# A minibinder interface with bacteriophage VT1-Sakai H0018

Target, H0018 from bacteriophage VT1-Sakai: MPTINQVQLVAPIAMTGSDAQYYVAPALTAAKIGRAVFTNTDTSAHTLTMNITTNGTSAAANRLISARTLAPGESYVSPELAGQVIPAGSDLRGLSATSVTIAVSGITIV

Starting minibinder, 81 residues: SSSSSSLNLDVDDEGQTRQEWMRILKQFMDEIEEHADTMSEEMGEEVAEALQKYLDALARNDAEDLQRFARELIALFEELQ

Folding the sequences together gives this model.
């Protein structure tokens, strides 16, 4: 029986201000994003860029959100990331300000 | 495949991209979620094993194994109809 788990793929955490890895699917595991939420906690706007990569490199070819403006105080539920699959060896990478919180929930199948 | 569950596996060699194999994986994951409550223990073990082989082939970017294990998964899901 495949094991299906409902999980926080990324527990809520502040982003780093530079491109960073937020999730890597473990060996023999595939993850599917259910909901990804980005909250700009600052009084200034910030941009959000998100990639799902197979080689650990963020590039235009694997970009799902490109410099999207998050208004001050905005909580953005990403339609671009919902339903995306992250198989073993692939990762979720993102770039935004340290005042932006990322939270990603979904499932894993082992 | 059936009329309600469309698993479309088309190209298999040099022309298939990793993006296409990942799209196919999403379909397999959706099928597993759909049938998880009705799948027999024996069928579930076969599906899990074939999925693990597919994931391993994907990590190795092995198109021949990807095609083989995708076909195994499709056959298993057809038995679930």
């Amino acid at each position: 029986m495949p094991t299906i788990n409902q999980v926080q793929l990324v527990a809520p955490i502040a982003m780093t201000g530079s491109d960073a890895q937020y999730y890597v699917a473990p060996a023999l595991t595939a993850a599917k994003i259910g909901r990804a939420v980005f909250t700009n906690t600052d009084t200034s706007a910030h941009t959000l860029t998100m990639n799902i990569t197979t080689n650990g490199t963020s590039a235009a070819a694997n970009r799902l959100i490109s410099a999207r403006t998050l208004a001050p105080g905005e909580s953005y539920v990403s339609p671009e990331l919902a339903g995306q699959v992250i198989p073993a060896g692939s990762d979720l990478r993102g770039l935004s300000a340290t005042s932006v919180t990322i939270a990603v929930s979904g499932i894993t199948i082992v | 495949s059936s009329s309600s569950s469309s698993l479309n596996l088309d190209v298999d060699d040099e022309g298939q991209t990793r993006q296409e194999w990942m799209r196919i994986l999403k379909q397999f994951m959706d099928e597993i979620e759909e049938h998880a409550d009705t799948m027999s223990e024996e069928m579930g073990e076969e599906v899990a094993e074939a999925l693990q082989k597919y994931l391993d082939a994907l990590a190795r970017n092995d198109a021949e194994d990807l095609q083989r294990f995708a076909r195994e998964l499709i056959a298993l899901f057809e038995e679930l109809q």

The site combines a largely nonpolar surface (target Ala30, Val85, Pro87 and Ile109) with the charged target Lys32 and the target's N-terminal Met1, Pro2 and Ile4. Binder helices 1 and 2 lie across it.

All structures and binding outcomes here are computed, not measured. Each candidate is made from, and compared with, the best design so far, called the reference. Substitutions are always in the binder.

## Helix 1 and its neighbours

Binder Met39, in a loop, rests against target Met1. Does Met39Ile give a stronger binder, a weaker binder or no change? A weaker one, by prediction. Isoleucine still meets target Met1, so the contacts leave the decline unexplained. The starting design remains the reference.

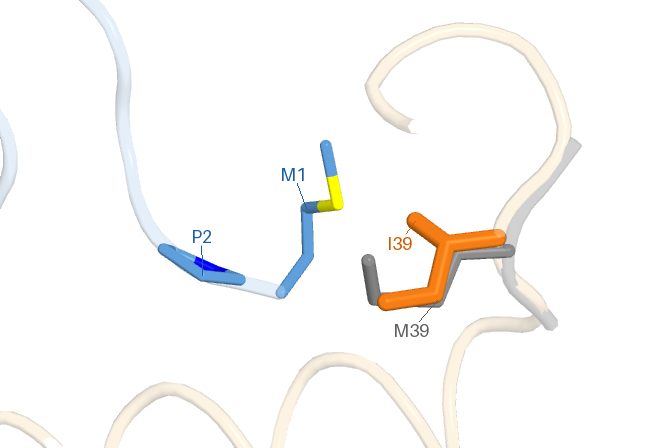
Met39Ile near target Met1 and Pro2, with the old side chain gray, the new one orange and target residues blue. These views use one predicted model apiece and draw its polar contacts as dashes; the text follows the consensus of the predictions, so the two can differ.

Binder Glu20, on helix 1, has no lasting contact with the target. Is Glu20Asp harmful or helpful? Neither, apparently: predicted binding is about the same. Aspartate keeps the charge and also stays clear of the target. It is not adopted.

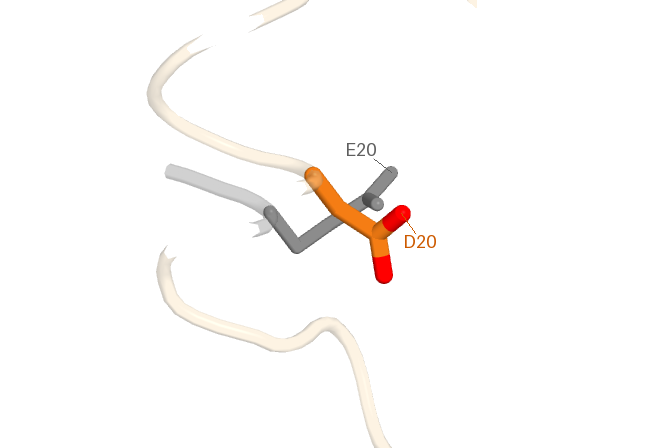
Glu20Asp, with no target residue close enough to draw.

Binder Glu33 forms a salt bridge with target Lys32 and leans on Ile107, while Glu41 on helix 2 grazes target Met1. Does Glu33Ile with Glu41Ile bind more tightly or more loosely than the reference? Far more loosely, as modelled, with no reliable placement on the target. Trading two charges for branched, oily groups may disturb both helices and interface, but their separate effects are unknown.

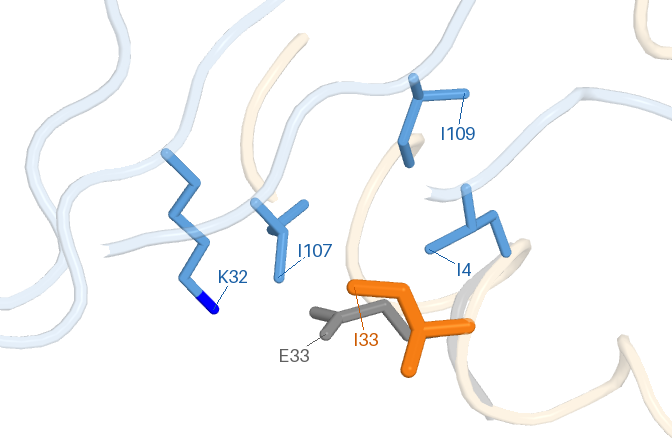
Glu33Ile beside target Ile4, Lys32, Ile107 and Ile109.

On helix 1, Leu25 covers target Ala30, Val85 and Pro87, and binder Lys26 meets target Gly83 and Val85. Where does Leu25Ile with Lys26Arg belong: stronger, weaker or unchanged? Much weaker in prediction, and the binding geometry becomes uncertain. Both substitutions preserve chemical class, which suggests that shape matters at one or both positions.

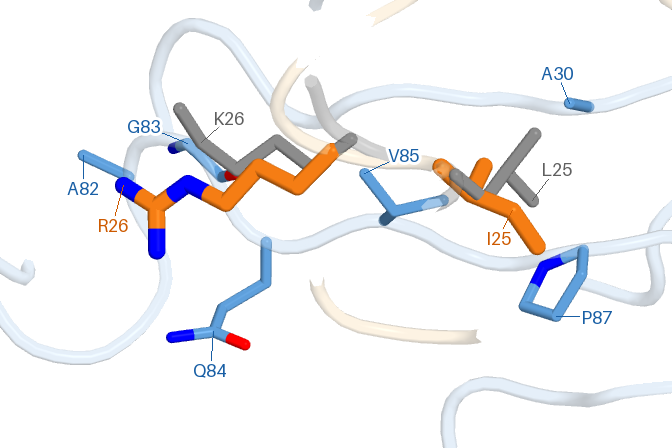
Leu25Ile and Lys26Arg near target Ala30, Gly83, Val85 and Pro87.

Binder Leu25 sits on that same nonpolar patch, while Gly44 on helix 2 brushes target Met1 and Pro2. Is Leu25Trp with Gly44Phe harmful or helpful? Very harmful to predicted binding. No dependable complex emerges, and either aromatic ring could be too large for the available space.

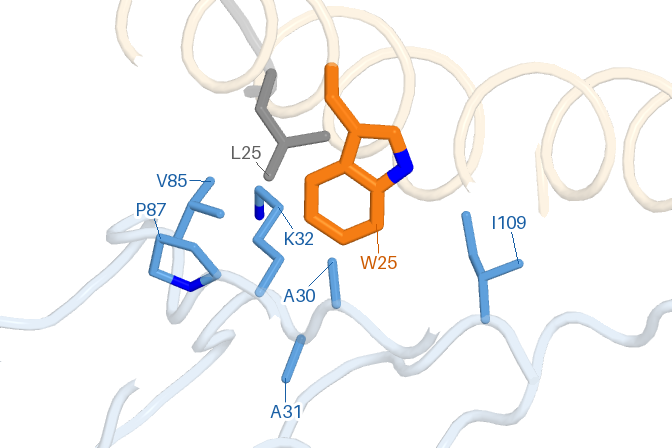
Leu25Trp among target Ala30, Val85, Pro87 and Ile109.

Binder Ala36, late in helix 1, lightly touches target Met1 and Ile4. Is the Ala36Gly candidate tighter or looser than the reference? Looser, by computation, and its position on the target is unclear. Glycine removes the methyl group and probably makes the helix end less stable.

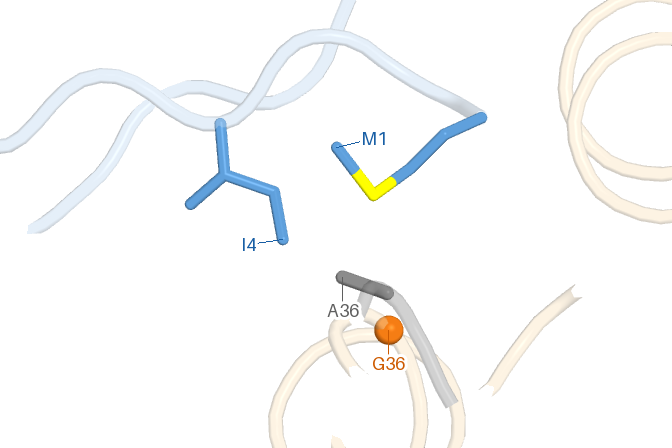
Ala36Gly beside target Met1 and Ile4.

Binder Glu33 engages target Lys32 and Ile107, and binder Ala36 skims target Met1 and Ile4. Does Glu33Pro with Ala36Glu strengthen binding, weaken it or leave it alone? It greatly weakens predicted binding, leaving no trustworthy arrangement. Proline interrupts helical hydrogen bonding and is a plausible cause, although the new glutamate may contribute.

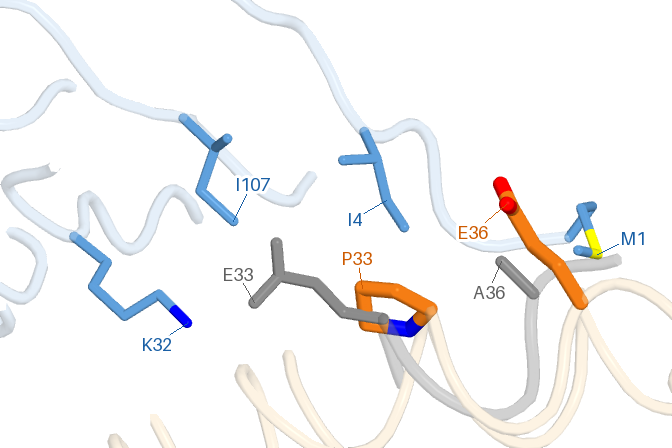
Glu33Pro and Ala36Glu, laid onto the earlier design's pose, near target Met1, Ile4, Lys32 and Ile107.

Met22 on helix 1 contacts target Pro87, and Leu55 on helix 2 lies against target Leu28, Thr29 and Ala30. Is Met22Val with Leu55Lys harmful or helpful? Severely harmful, the prediction suggests, with no settled binding mode. Valine shortens the reach and lysine brings charge to a mostly nonpolar patch; either could be responsible.

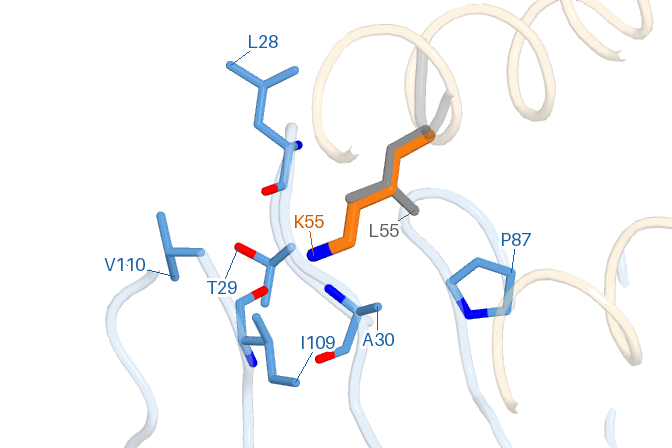
Leu55Lys, laid onto the earlier design's pose, near target Leu28, Thr29, Ala30 and Pro87.

Binder Ile32, on helix 1, nestles among target Pro2, Ile4 and Ile109. Does Ile32Phe make a tighter or a looser binder? A far looser one, as modelled, that cannot be placed with confidence. This substitution comes alone, and the likely explanation is that a space suited to isoleucine cannot accept a rigid ring.

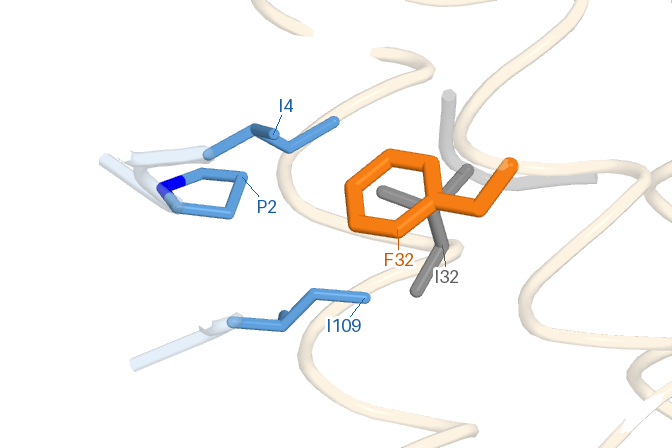
Ile32Phe among target Pro2, Ile4 and Ile109.

## Around the target's N-terminus

The reference is still the starting design, whose Ala48 on helix 2 touches target Pro2. Is Ala48Lys stronger, weaker or no different? Much stronger, by prediction. Lysine lies against both target Met1 and Pro2, and binder Glu45 gains a hydrogen bond to the target's Met1 backbone. The longer side chain may help hold the chain end in place. This candidate becomes the reference.

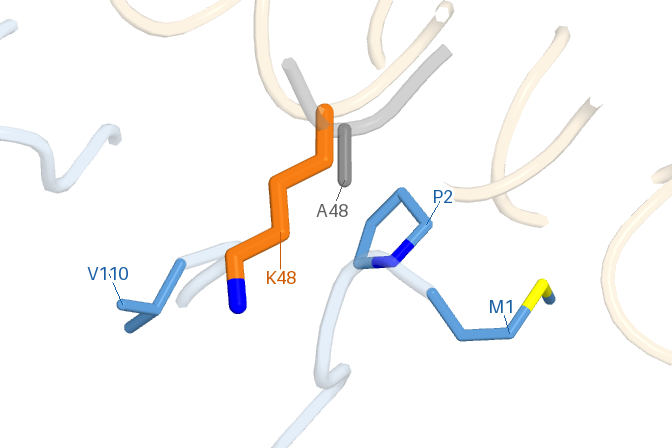
Ala48Lys beside target Met1, Pro2 and Val110.

Binder Glu45 now bonds to the backbone of target Met1, whereas binder Ser2, in a loop, has no steady partner. Is Ser2Leu with Glu45Asp harmful or helpful? Helpful to predicted binding. Asp45 keeps the hydrogen bond, and Leu2 stays off the interface. A shorter acid might hold that bond more firmly, but the contacts neither explain the gain nor assign it. Both substitutions are carried forward.

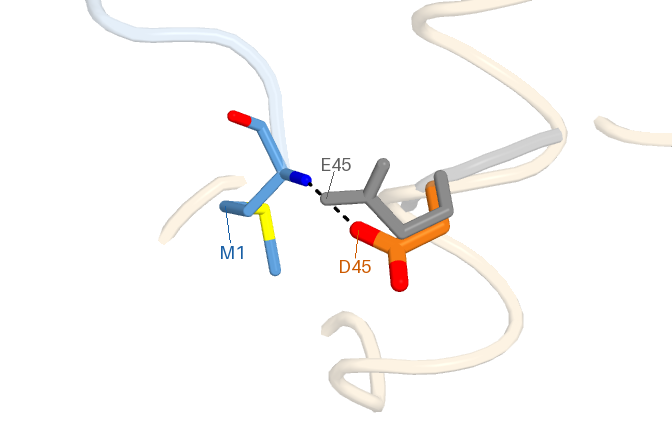
Glu45Asp beside target Met1.

Binder Ala36 only grazes target Met1 and Ile4, and Ala59 on helix 2 makes no lasting contact. Is Ala36His with Ala59Gln tighter or looser than the reference? Tighter, as computed. His36 presses against target Met1 and Ile4 and hydrogen-bonds to the backbone of target Pro2, while Gln59 just reaches target Ala88 and Gly89. Histidine looks the likelier contributor, though it is not tested alone. Both join the reference.

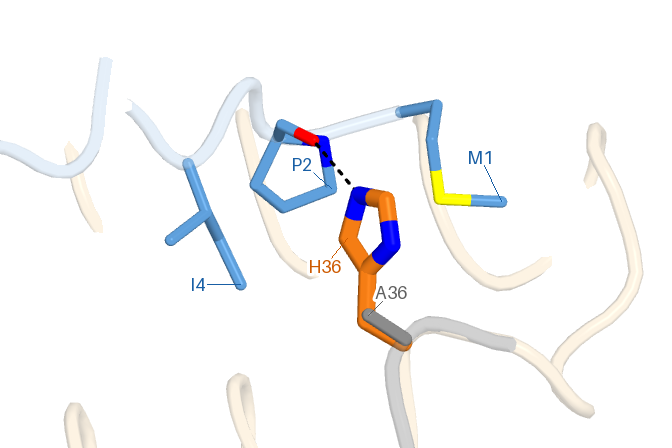
Ala36His beside target Met1, Pro2 and Ile4.

Binder Ser40, in the loop after helix 1, has marginal contact with target Met1. Does Ser40Thr give stronger, weaker or unchanged binding? Essentially unchanged, in the model. Threonine makes the same faint contact, so its extra methyl presumably adds little. Serine stays.

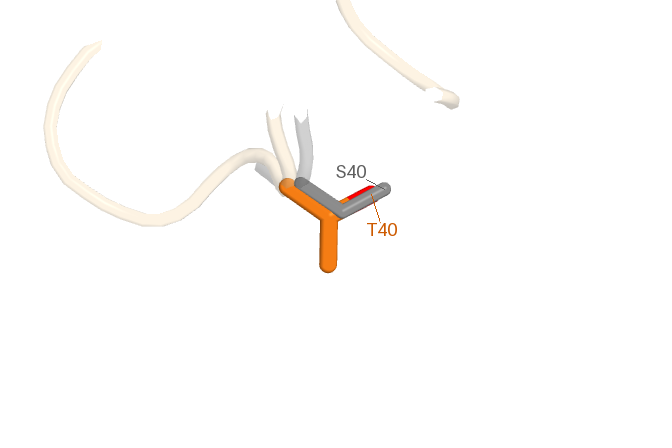
Ser40Thr, with no target residue near enough to be shown.

Binder Lys48 lies along target Met1 and Pro2. Is Lys48Arg harmful or helpful? Neither, according to the prediction. Arginine keeps those contacts, reaches target Val110 and hydrogen-bonds to its backbone, yet brings no clear gain. Either long, positive side chain seems to serve, and lysine is retained.

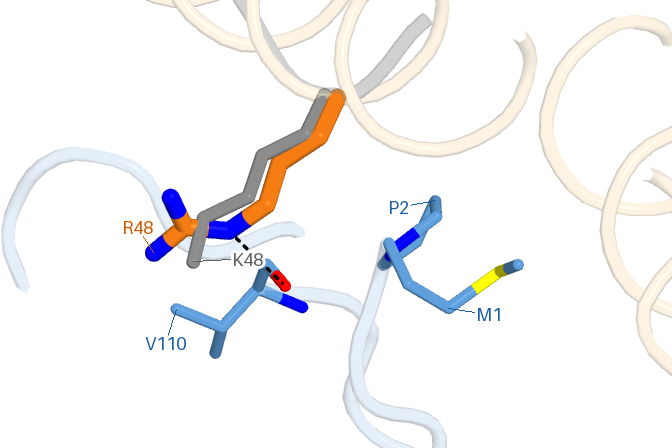
Lys48Arg beside target Met1, Pro2 and Val110.

## The target's strands and the binder's periphery

In the current reference, Lys26 contacts target Lys32, Gly83 and Val85. Is Lys26Ser tighter or looser? Neither; predicted affinity roughly matches the reference. Serine hydrogen-bonds to target Lys32 through both backbone and side chain. Binder Leu25 picks up target Ala30 and binder Met29 picks up target Ile107, but binder Glu33 loses its salt bridge. Gains and losses may cancel, and Lys26 stays.

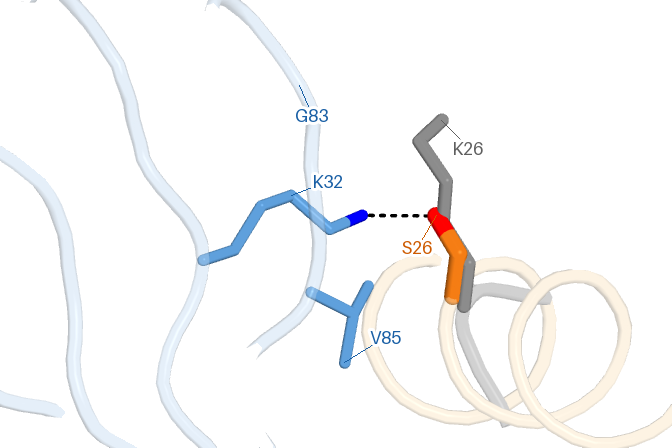
Lys26Ser beside target Lys32, Gly83 and Val85.

On helix 2, Leu51 brushes target Ile109, while binder Leu55 now covers target Leu28, Thr29, Ala30 and Pro87. Is Leu51Tyr with Leu55Ala stronger, weaker or unchanged? Weaker, as modelled. Tyr51 hydrogen-bonds to the backbones of target Ala30 and Ile109 and rests on target Ile109 and Val110. Binder Gly44 also gains a backbone hydrogen bond with target Met1. Ala55, however, loses steady contact, which may outweigh those additions.

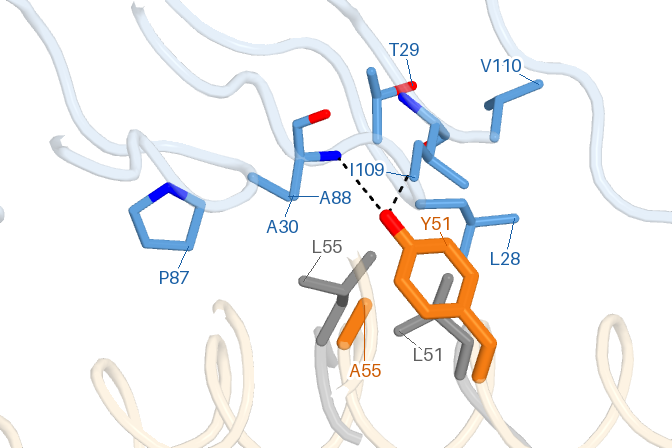
Leu51Tyr and Leu55Ala near target Leu28, Ala30, Pro87, Ile109 and Val110.

With binder Leu55 spanning that same patch, is Leu55Phe harmful or helpful? Harmful to expected binding. Phenylalanine keeps target Leu28, Thr29 and Ala30 but loses Pro87, suggesting that leucine's shape matters as well as its nonpolar character. Leucine stays.

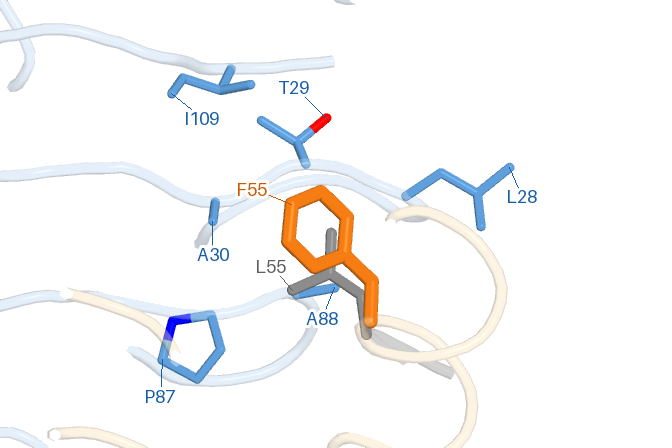
Leu55Phe near target Leu28, Thr29, Ala30 and Pro87.

Binder Glu64, on helix 3, has no steady target partner. Is Glu64Ala tighter or looser than the reference? Neither; computed affinity is similar, probably because alanine also lies outside the interface. The reference is kept.

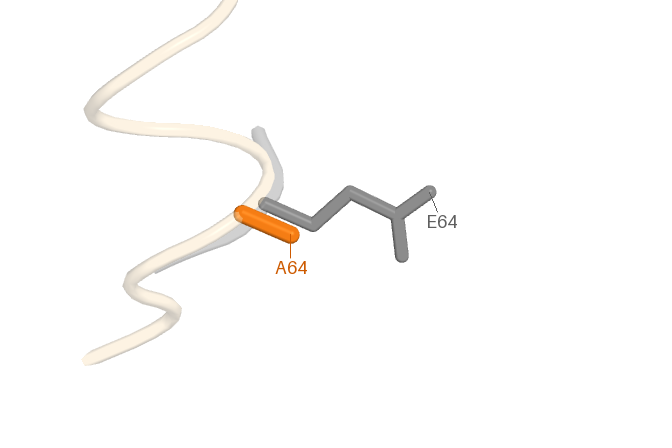
Glu64Ala, with no target residue within drawing range.

Binder Lys26 meets target Lys32, Gly83 and Val85, while Glu31 on helix 1 makes no regular contact. Is Lys26Ser with Glu31Gly stronger, weaker or unchanged? About unchanged, by prediction. Ser26 again hydrogen-bonds to target Lys32, and Gly31 remains uninvolved. Binder Leu25 trades target Pro87 for Ala30, binder Met29 gains target Ile107, and binder Glu33 loses its salt bridge. The exchange appears even, and neither substitution is kept.

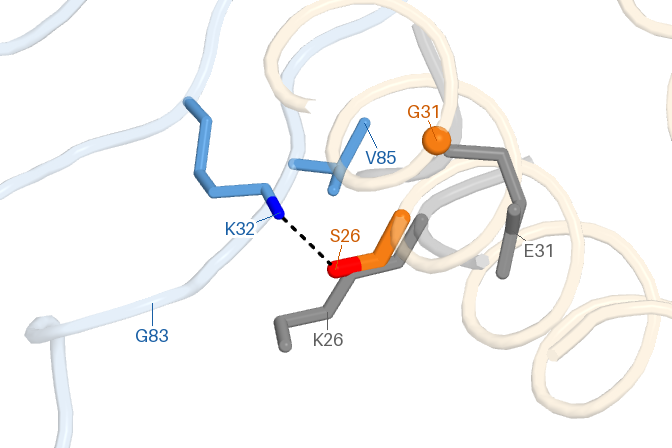
Lys26Ser and Glu31Gly, shown with target Lys32, Gly83 and Val85.

## The whole interface

The best design carries Ser2Leu, Ala36His, Glu45Asp, Ala48Lys and Ala59Gln. It has a confidently modelled interface and is predicted to bind far better than the start.

Its sequence: SLSSSSLNLDVDDEGQTRQEWMRILKQFMDEIEEHHDTMSEEMGDEVKEALQKYLDALQRNDAEDLQRFARELIALFEELQ

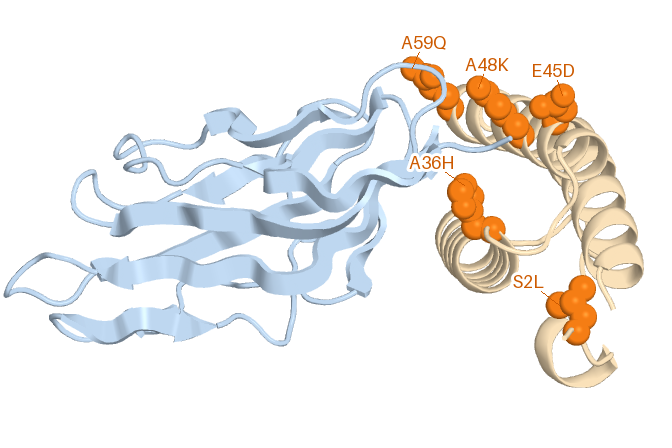
The final complex, with the target pale blue, the binder pale orange and side chains that differ from the start as orange spheres.

The predictions favor a closely fitted nonpolar core of binder Met22, Leu25, Met29, Ile32, Leu55 and Leu58. Beside it, binder Asp30 and Glu33 pair with target Lys32, although the Glu33 bridge seems dispensable when other contacts form.

They also favor a grip on the target's N-terminus. The clearest evidence is for a long, positive side chain at binder position 48, and methionine is preferred to isoleucine at 39. Binder His36 and Asp45 supply hydrogen bonds to the target backbone, though each arrives alongside another substitution.

The predictions disfavor phenylalanine at binder positions 32 and 55, and glycine at 36. Paired substitutions also warn, less directly, against reshaping Leu25, placing proline or isoleucine at 33, and making position 55 small or charged.